Q: A tryptophan, the bulkiest of side chains, sits on one of this target's strands, with phenylalanines nearby. The protein is an Activator of Hsp90 ATPase homologue 1/2-like C-terminal domain-containing protein from Trichococcus.

The target sequence: MYATTKKQNGSTIVEFNRVIPHPISSVWQMLTVNEQLQPGGKIKFDFGNGIYERMTILKVSEPTSFAFSWDKNTMRFELSETADGQTSLKLSEDIIEVTAHTPRDIAGWHACLDRIAVILDGLSVKPGPAENWDDLYQYYKIAFETFLISRKRNRLIGSPQTVPISRFFTFFINAF

The starting minibinder, 79 residues long: MSDDDDDQSLLNLRRQNRKHVFLEMLAEGLSILEEIRGFIGDEELYRRIVRQFEEKMRENLRKESEEVLAEVFEEIAKR

Here is the predicted structure of the unmutated complex.
Amino acid sequence: MYATTKKQNGSTIVEFNRVIPHPISSVWQMLTVNEQLQPGGKIKFDFGNGIYERMTILKVSEPTSFAFSWDKNTMRFELSETADGQTSLKLSEDIIEVTAHTPRDIAGWHACLDRIAVILDGLSVKPGPAENWDDLYQYYKIAFETFLISRKRNRLIGSPQTVPISRFFTFFINAF
Amino acid sequence: MSDDDDDQSLLNLRRQNRKHVFLEMLAEGLSILEEIRGFIGDEELYRRIVRQFEEKMRENLRKESEEVLAEVFEEIAKR
């Protein structure tokens, strides 16, 4: 299922809701396996070649709640048991400012969430981008472009002499 | 294939996706830099701008990246 969005207190909240046909303990273990997680701890995604990202752990309440910060944004996982012993999973992100990066970020979480049930069913997934990555990115790119159009109705009095340089500046600011 | 590539945890799936996104955005930024190369004109300045962009992408320092970008455009404007 695709994420939903809402505005709250000047931020944008993006929320996924999934029902995973597995026990809450199995889902929790997959979310946290191979991690020693505690509040204030750091997670470093080292991509090699000096490329990395860092996150700070905010909350770990096994088996129901796991939260961390990412730049200016906050990610929250909230798990509960359904009546038939499955897992209700909510993933929300508090986004301070929607940028050109946001559709890629949200598409990434969508693809990761789709793989939870596959892996818990005992199947492996191939490393690298999901087979439907381009479709997911296009969906969220359109969704967030529509969201941003009303904010960008400002009249533009622009200088034409730096259009290529302005494009790079815009890309760089919005990419990070 | 590394052990990280075989790990099926959610955080490792996310790490792999973030690596893909980062490399995709790095390639896009370098392509845009190539597009403005002729506008810059000075090959030594161009190579310095490319190096600074790559270093900031590697550091993943969004806040400082705004400051570095301002320096990059200031260097370009001196031409």

How should I read the effects of editing the binder?

A: Every structure and binding change here is computed, not measured. Each mutant is compared with the parent sequence, meaning the best design so far.

Q: Relative to the starting sequence, is the mutant with K19→L, N60→Q and L69→M a tighter or a looser binder?

A: Looser, by prediction. The edits fall in helix 1, a loop and helix 3, respectively. Neither design can be placed reliably on the target, so contacts offer no explanation.

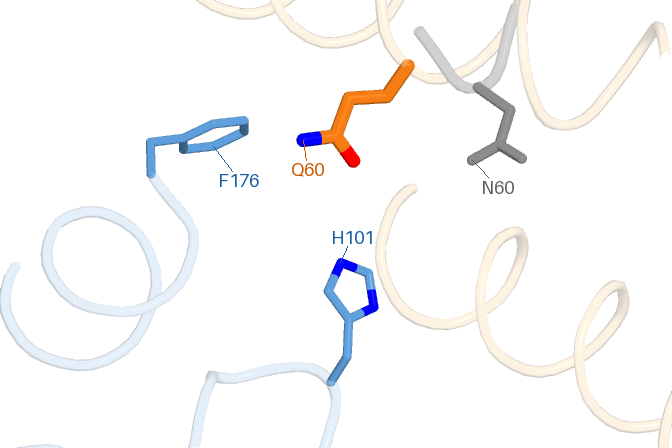
N60→Q is shown with target H101 and F176, the old binder overlaid on the new pose, with the old side chain gray, the new one orange and target residues blue. Only one of the repeated predictions is pictured each time, with dashes for its possible hydrogen bonds; only those that persist from model to model count as bonds in the text.

Q: True or false: R14→M, R15→Y and E67→D make it a weaker binder.

A: False, it is predicted to bind far more strongly, and it now has a well-defined pose. On binder helix 1, M14 nestles against target W70, F77, W109 and C112. Binder Y15 lies along target F45, D46 and F47, hydrogen bonding to the backbone of the latter two. This largely aromatic surface probably suits methionine and tyrosine better than charged arginines. Binder D67, in helix 3, makes no lasting contact, though no edit is tested alone. This mutant becomes the parent sequence.

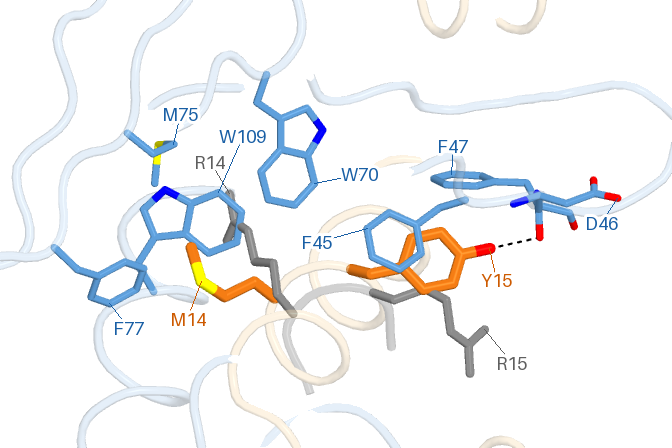
R14→M and R15→Y are shown with target F45, D46, F47, W70, F77 and W109.

Q: Is binding preserved, improved or reduced following S9→A and V21→I?

A: Greatly reduced, in the prediction. In the parent sequence, loop residue S9 touches target T32, and helix 1 residue V21 meets target H101 and R104. The mutant has no reliable pose, so the cause is unclear.

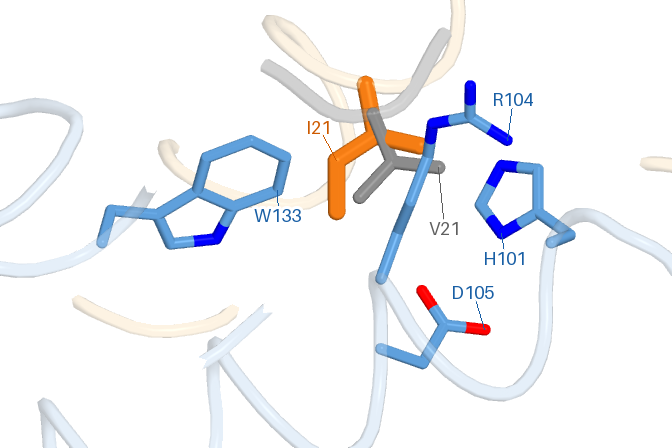
V21→I is shown with target H101, R104, D105 and W133.

Q: Any binding benefit from Q8→E and L61→P?

A: Yes, a predicted benefit. Binder position 8 touches target I119 before and after, while P61 gives up the leucine's packing on target F47 and I51 and only grazes the surface. The pose shifts, bringing binder V21 against target W133 and binder F39 against target F172, though binder N17 loses its hydrogen bond to target D105. Proline may reshape its loop favorably, but the edits cannot be separated. Both loop edits carry forward.

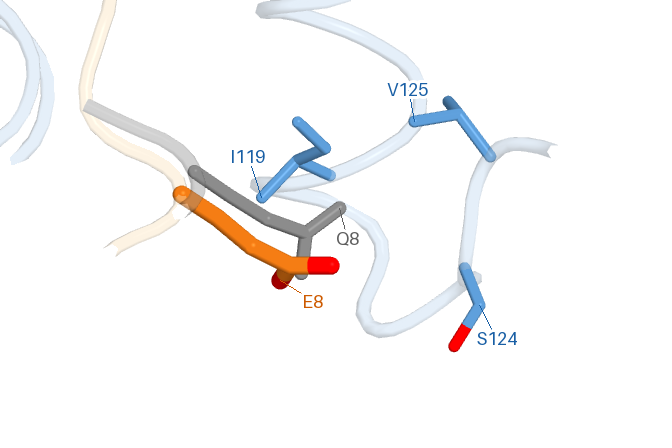
Q8→E is shown with target I119, S124 and V125.

Q: Would the mutant with K19→P and E64→D be a stronger or a weaker candidate?

A: Much weaker, the model suggests, with no dependable pose. In the parent sequence, K19 rests on target F47, and loop residue E64 forms a salt bridge with target R104. Proline could disrupt helix 1, and the shorter aspartate might not reach that arginine.

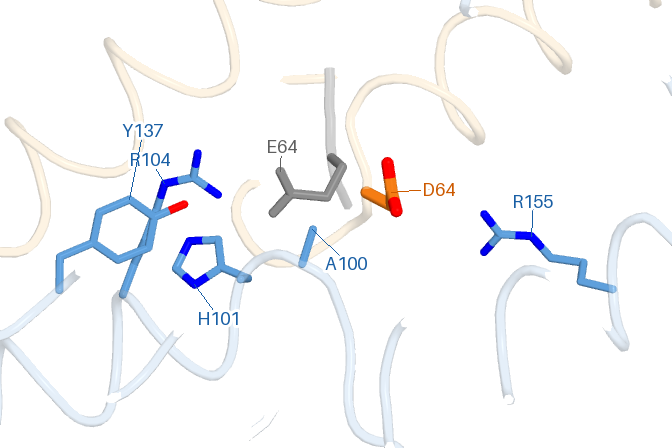
E64→D is shown with target A100, H101 and R104.

Q: Against the parent sequence, do P61→E and E64→R give a tighter or a looser binder?

A: Far looser, as modelled. Binder E61 gains a backbone hydrogen bond with target H101 but brings negative charge close to target E53. Binder R64 loses the salt bridge to target R104 and approaches target R167. Repulsion at both positions is a plausible cause.

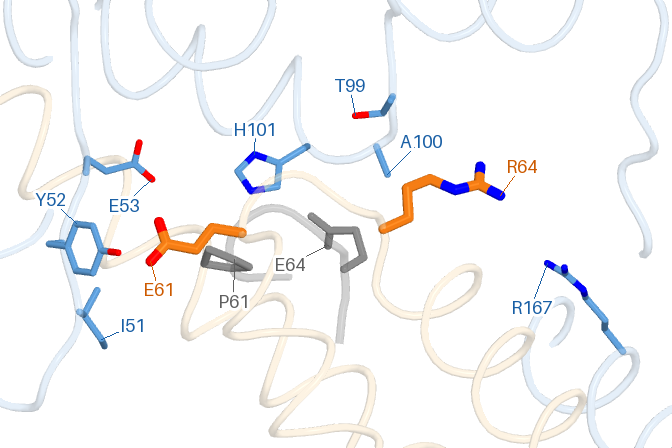
P61→E and E64→R are shown with target E53, T99, A100, H101 and R167.

Q: True or false: D7→P, L10→F and R62→Q weaken binding.

A: False; predicted binding barely shifts. Binder position 7 stays peripheral. In helix 1, F10 keeps the leucine's backbone hydrogen bond to target M30 and its hydrophobic pocket of target L31, F77, C112 and I116. In the binder's loop, Q62 still touches target E53 and D71 but lacks arginine's salt bridges, so those appear dispensable in this combination. The parent sequence stays.

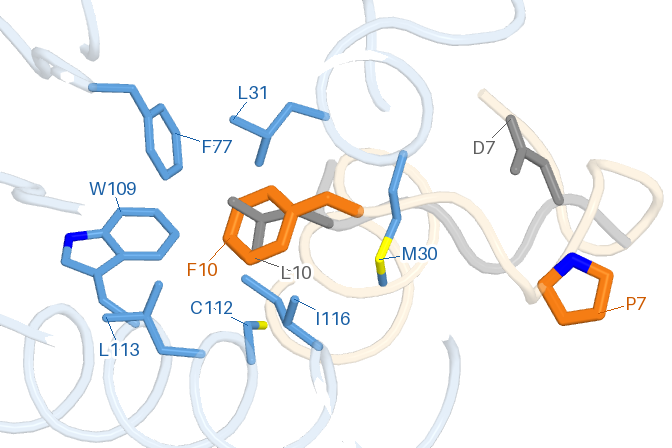
L10→F and D7→P are shown with target M30, L31, F77, C112 and I116.

Q: Following L10→Y and F39→L, is binding preserved, improved or reduced?

A: Reduced, by prediction. Binder Y10 meets the same residues as phenylalanine does, so its hydroxyl may be unwelcome in that oily pocket. But L39, further along binder helix 1, also loses contact with target I173, and either edit could be responsible.

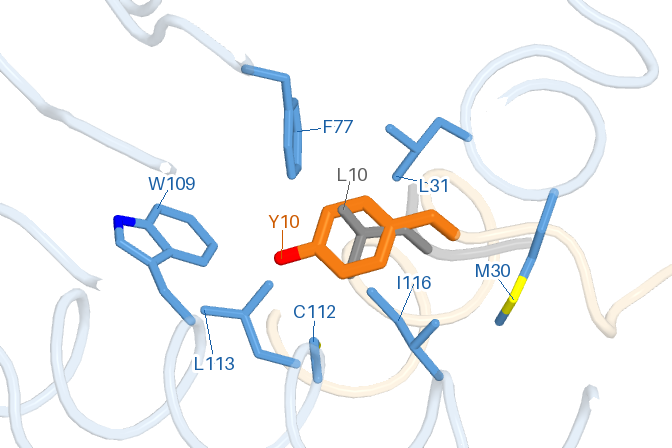
L10→Y is shown with target M30, L31, F77, C112 and I116.

Q: Is there any benefit from H20→V and E66→A?

A: No benefit and no harm is predicted. Binder position 20, in helix 1, touches target P129 either way. In helix 3, alanine loses most of glutamate's contact with target P164 and F168, which suggests that contact contributes little. Neither edit is kept.

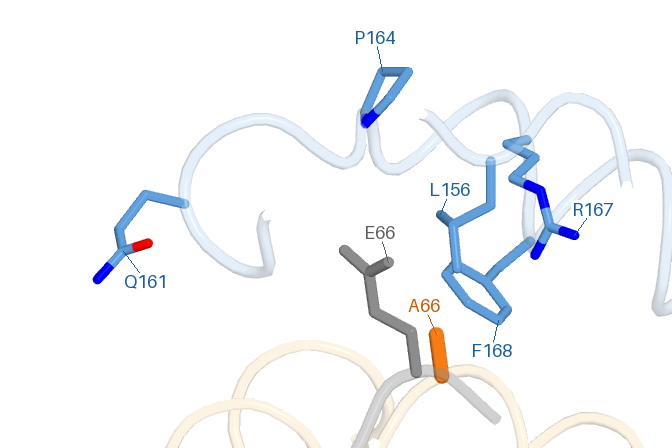
E66→A is shown with target P164, R167 and F168.

Q: Would D7→G, F39→M and R62→N make a stronger or a weaker candidate?

A: Weaker, it seems from the model. Binder G7 has no stable contact, and M39 keeps target F169 but loses F172 and I173. Binder N62 hydrogen bonds to target E53 in place of arginine's salt bridges, and the bridge from binder E64 to target R104 also disappears. Thinner packing and lost charge pairing may both contribute.

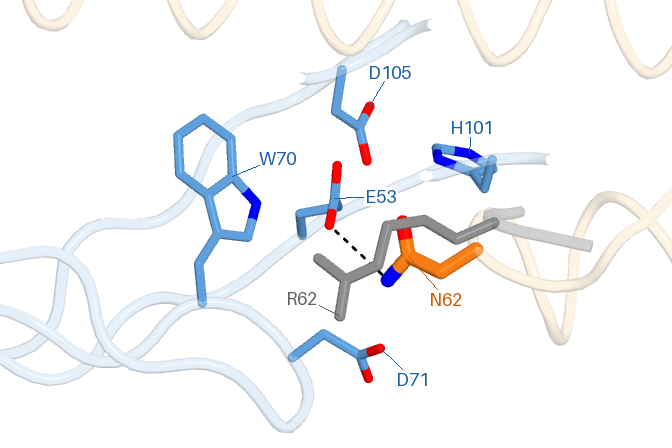
R62→N is shown with target E53, D71 and H101.

Q: With K19→E, E35→K and R62→M, is the mutant tighter or looser than the parent sequence?

A: Looser, as computed. Binder E19 only brushes target F47, and K35, also in helix 1, loses a faint contact with target I165. Binder M62 lies against target E53 and D71 without balancing their charge. Removing positive charge at binder positions 19 and 62 may be costly near these acidic residues.

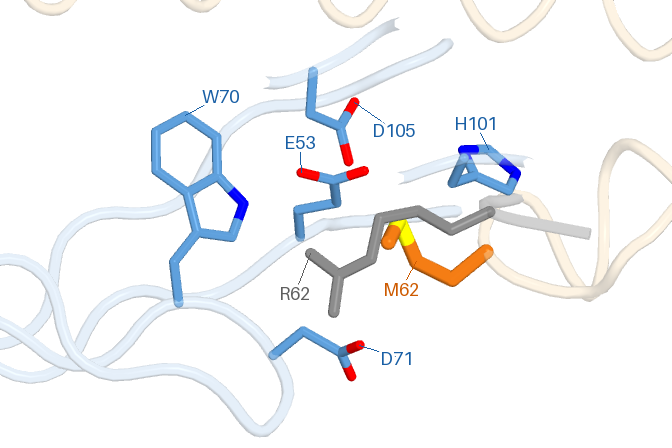
R62→M is shown with target E53, D71 and H101.

Q: True or false: K19→Y and I32→V make a weaker binder.

A: False; the expected affinity hardly moves. Binder Y19 rests on target F47 as lysine does, so a charge there seems optional. The smaller V32, in helix 1, leaves target F168 and just grazes I165. The parent sequence is unchanged.

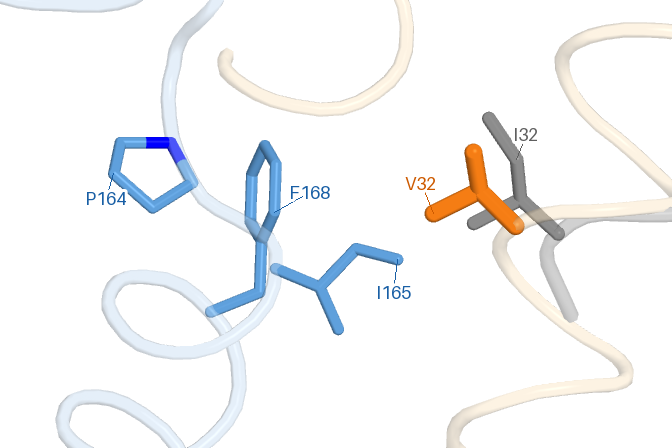
I32→V is shown with target P164, I165 and F168.

Q: Do L10→T, K19→I and F39→L preserve, improve or reduce binding?

A: They sharply reduce predicted binding. Binder I19 and L39 keep their predecessors' contacts, but T10 loses both the hydrophobic pocket and the backbone hydrogen bond to target M30. Binder Y15 also lets go of target D46. A small, polar threonine failing to anchor the helix is the likeliest reading, although that edit is not isolated.

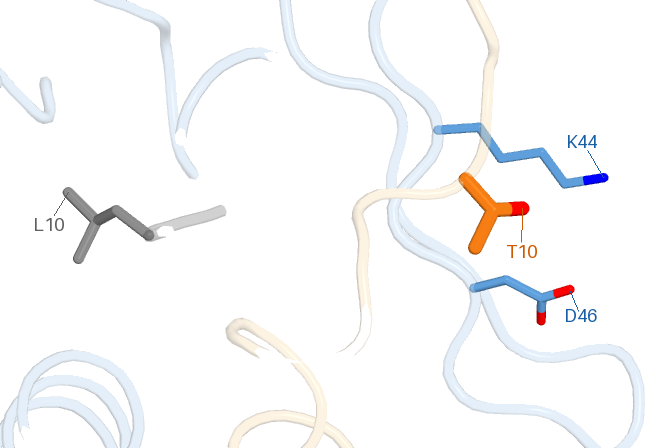
L10→T is shown with target K44 and D46, the old binder overlaid on the new pose.

Q: Does binding gain anything from R18→P and I76→Y?

A: Nothing; the pair is a large predicted liability. Binder position 76, in helix 3, touches target F176 either way. Binder P18 still meets target F45, F47 and W70 but loses arginine's salt bridges to target E53 and D105. The pose shifts, and binder M14 and Y15 lose contacts too. Proline probably distorts helix 1 as well as removing a useful charge.

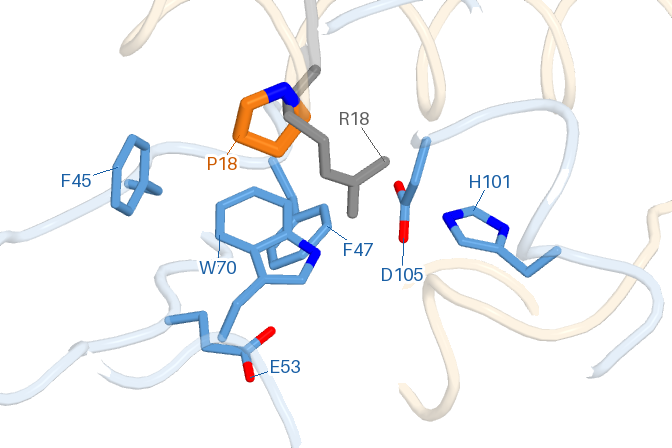
R18→P is shown with target F45, F47, E53, W70 and D105.

Q: Would the mutant with Y15→L and R62→E be a stronger or a weaker candidate?

A: Weaker, going by the prediction. Binder L15 still packs against target F45 and F47 and reaches M55 and W70, but it lacks tyrosine's hydrogen bond to the backbone of target D46. Binder E62 loses the salt bridges to target E53 and D71, whose charge it now shares. Either loss could matter.

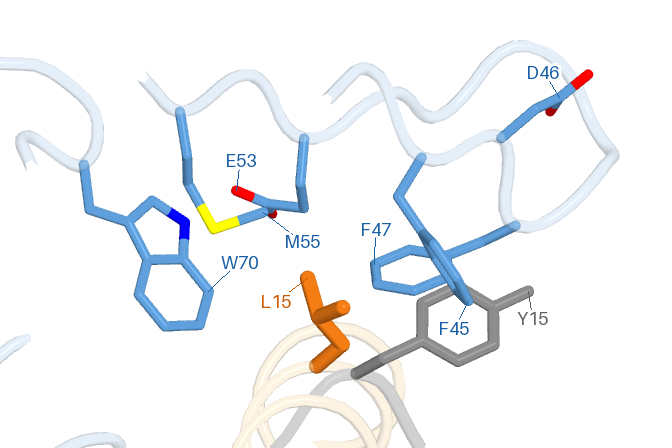
Y15→L is shown with target F45, D46, F47, M55 and W70.

Q: Relative to the parent sequence, is binding tighter or looser with L10→I and P61→Y?

A: Looser, the model predicts. Binder I10 keeps the backbone hydrogen bond but loses target W109 and C112, while Y61 only skims target H101, and the pose shifts. Isoleucine branches nearer the backbone and may fit the pocket less well, or the loop may miss proline's rigidity.

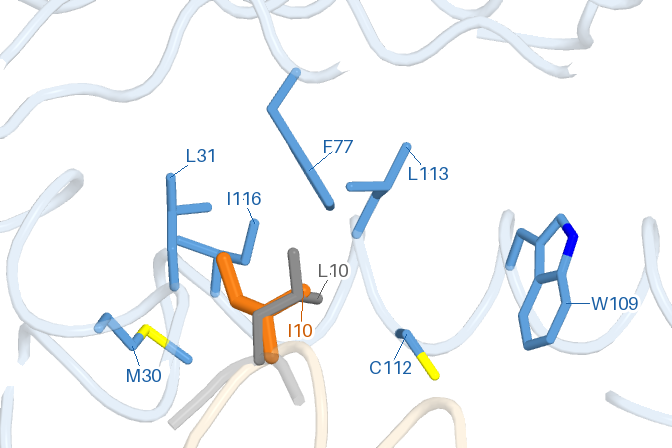
L10→I is shown with target M30, L31, F77, W109 and C112.

Q: True or false: N17→H and H20→R weaken the binder.

A: False, it becomes a stronger binder in the prediction. In binder helix 1, N17 makes only glancing contact, whereas H17 hydrogen bonds to the backbone of target R104 and packs against target G108 and W133. Binder R20 keeps the contact with target P129. Histidine's polar ring looks the likelier source of the gain, though the edits come together and contacts also change elsewhere. Both join the parent sequence.

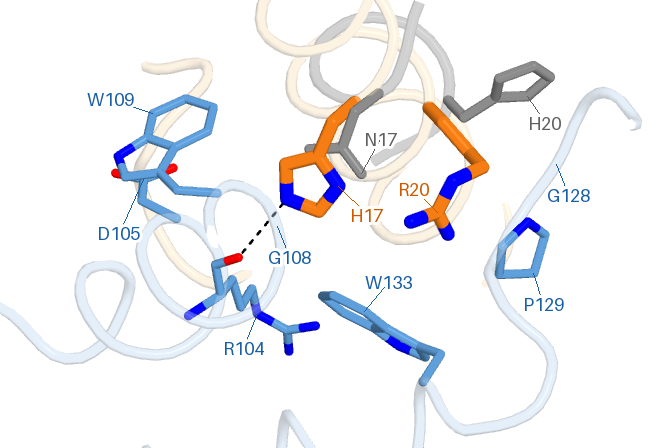
N17→H and H20→R are shown with target R104, G108, P129 and W133.

Q: Is binding preserved, improved or reduced after R58→G and E66→D?

A: Preserved, as modelled. In binder helix 2, G58 retains only a trace of arginine's contact with target I51, and binder position 66 has no steady partner before or after. Both positions seem peripheral, and neither edit is kept.

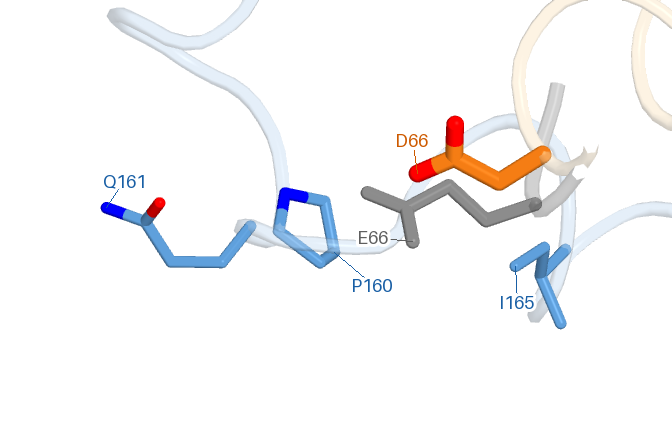
E66→D is shown with target P160, Q161 and I165.

Q: Which design is best overall?

A: The one carrying Q8→E, R14→M, R15→Y, N17→H, H20→R, L61→P and E67→D. It has a confidently modelled interface and is predicted to bind far better than the start.

Its sequence: MSDDDDDESLLNLMYQHRKRVFLEMLAEGLSILEEIRGFIGDEELYRRIVRQFEEKMRENPRKESEDVLAEVFEEIAKR

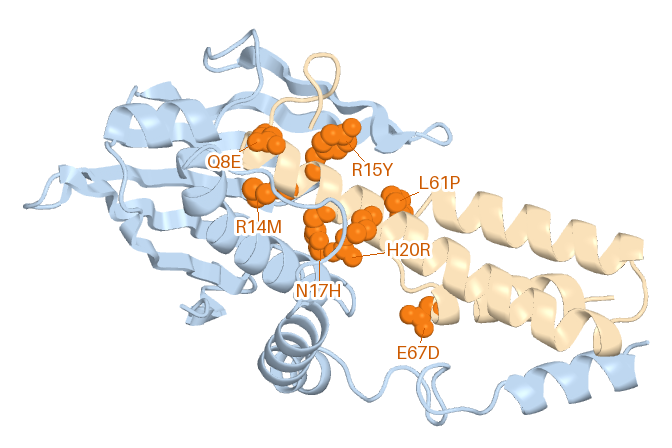
The whole final complex is shown with the target pale blue, the binder pale orange and the side chains that differ from the start as orange spheres.

Q: What does this target want from a binder?

A: The predictions favor an unbroken helix 1 that presents hydrophobic side chains to the surface around target W70. That means leucine or phenylalanine at binder position 10, methionine at 14, and tyrosine at 15 against target F45 and F47. Histidine at binder position 17 adds packing and a hydrogen bond to the target's backbone.

Around that core, they favor complementary charges: binder R18 near target D71 and D105, binder E64 beside target R104, and binder R62 by target E53 and D71, although glutamine is tolerated there in one mutant. The best design also has proline at 61 and retains F39, while binder positions 20, 58 and 66 appear permissive.

The predictions disfavor mutants with proline at binder position 18 or 19, with threonine, isoleucine or tyrosine at 10, or with like charges facing each other at 61, 62 or 64. Since every mutant combines edits, each of these single-position preferences remains an inference.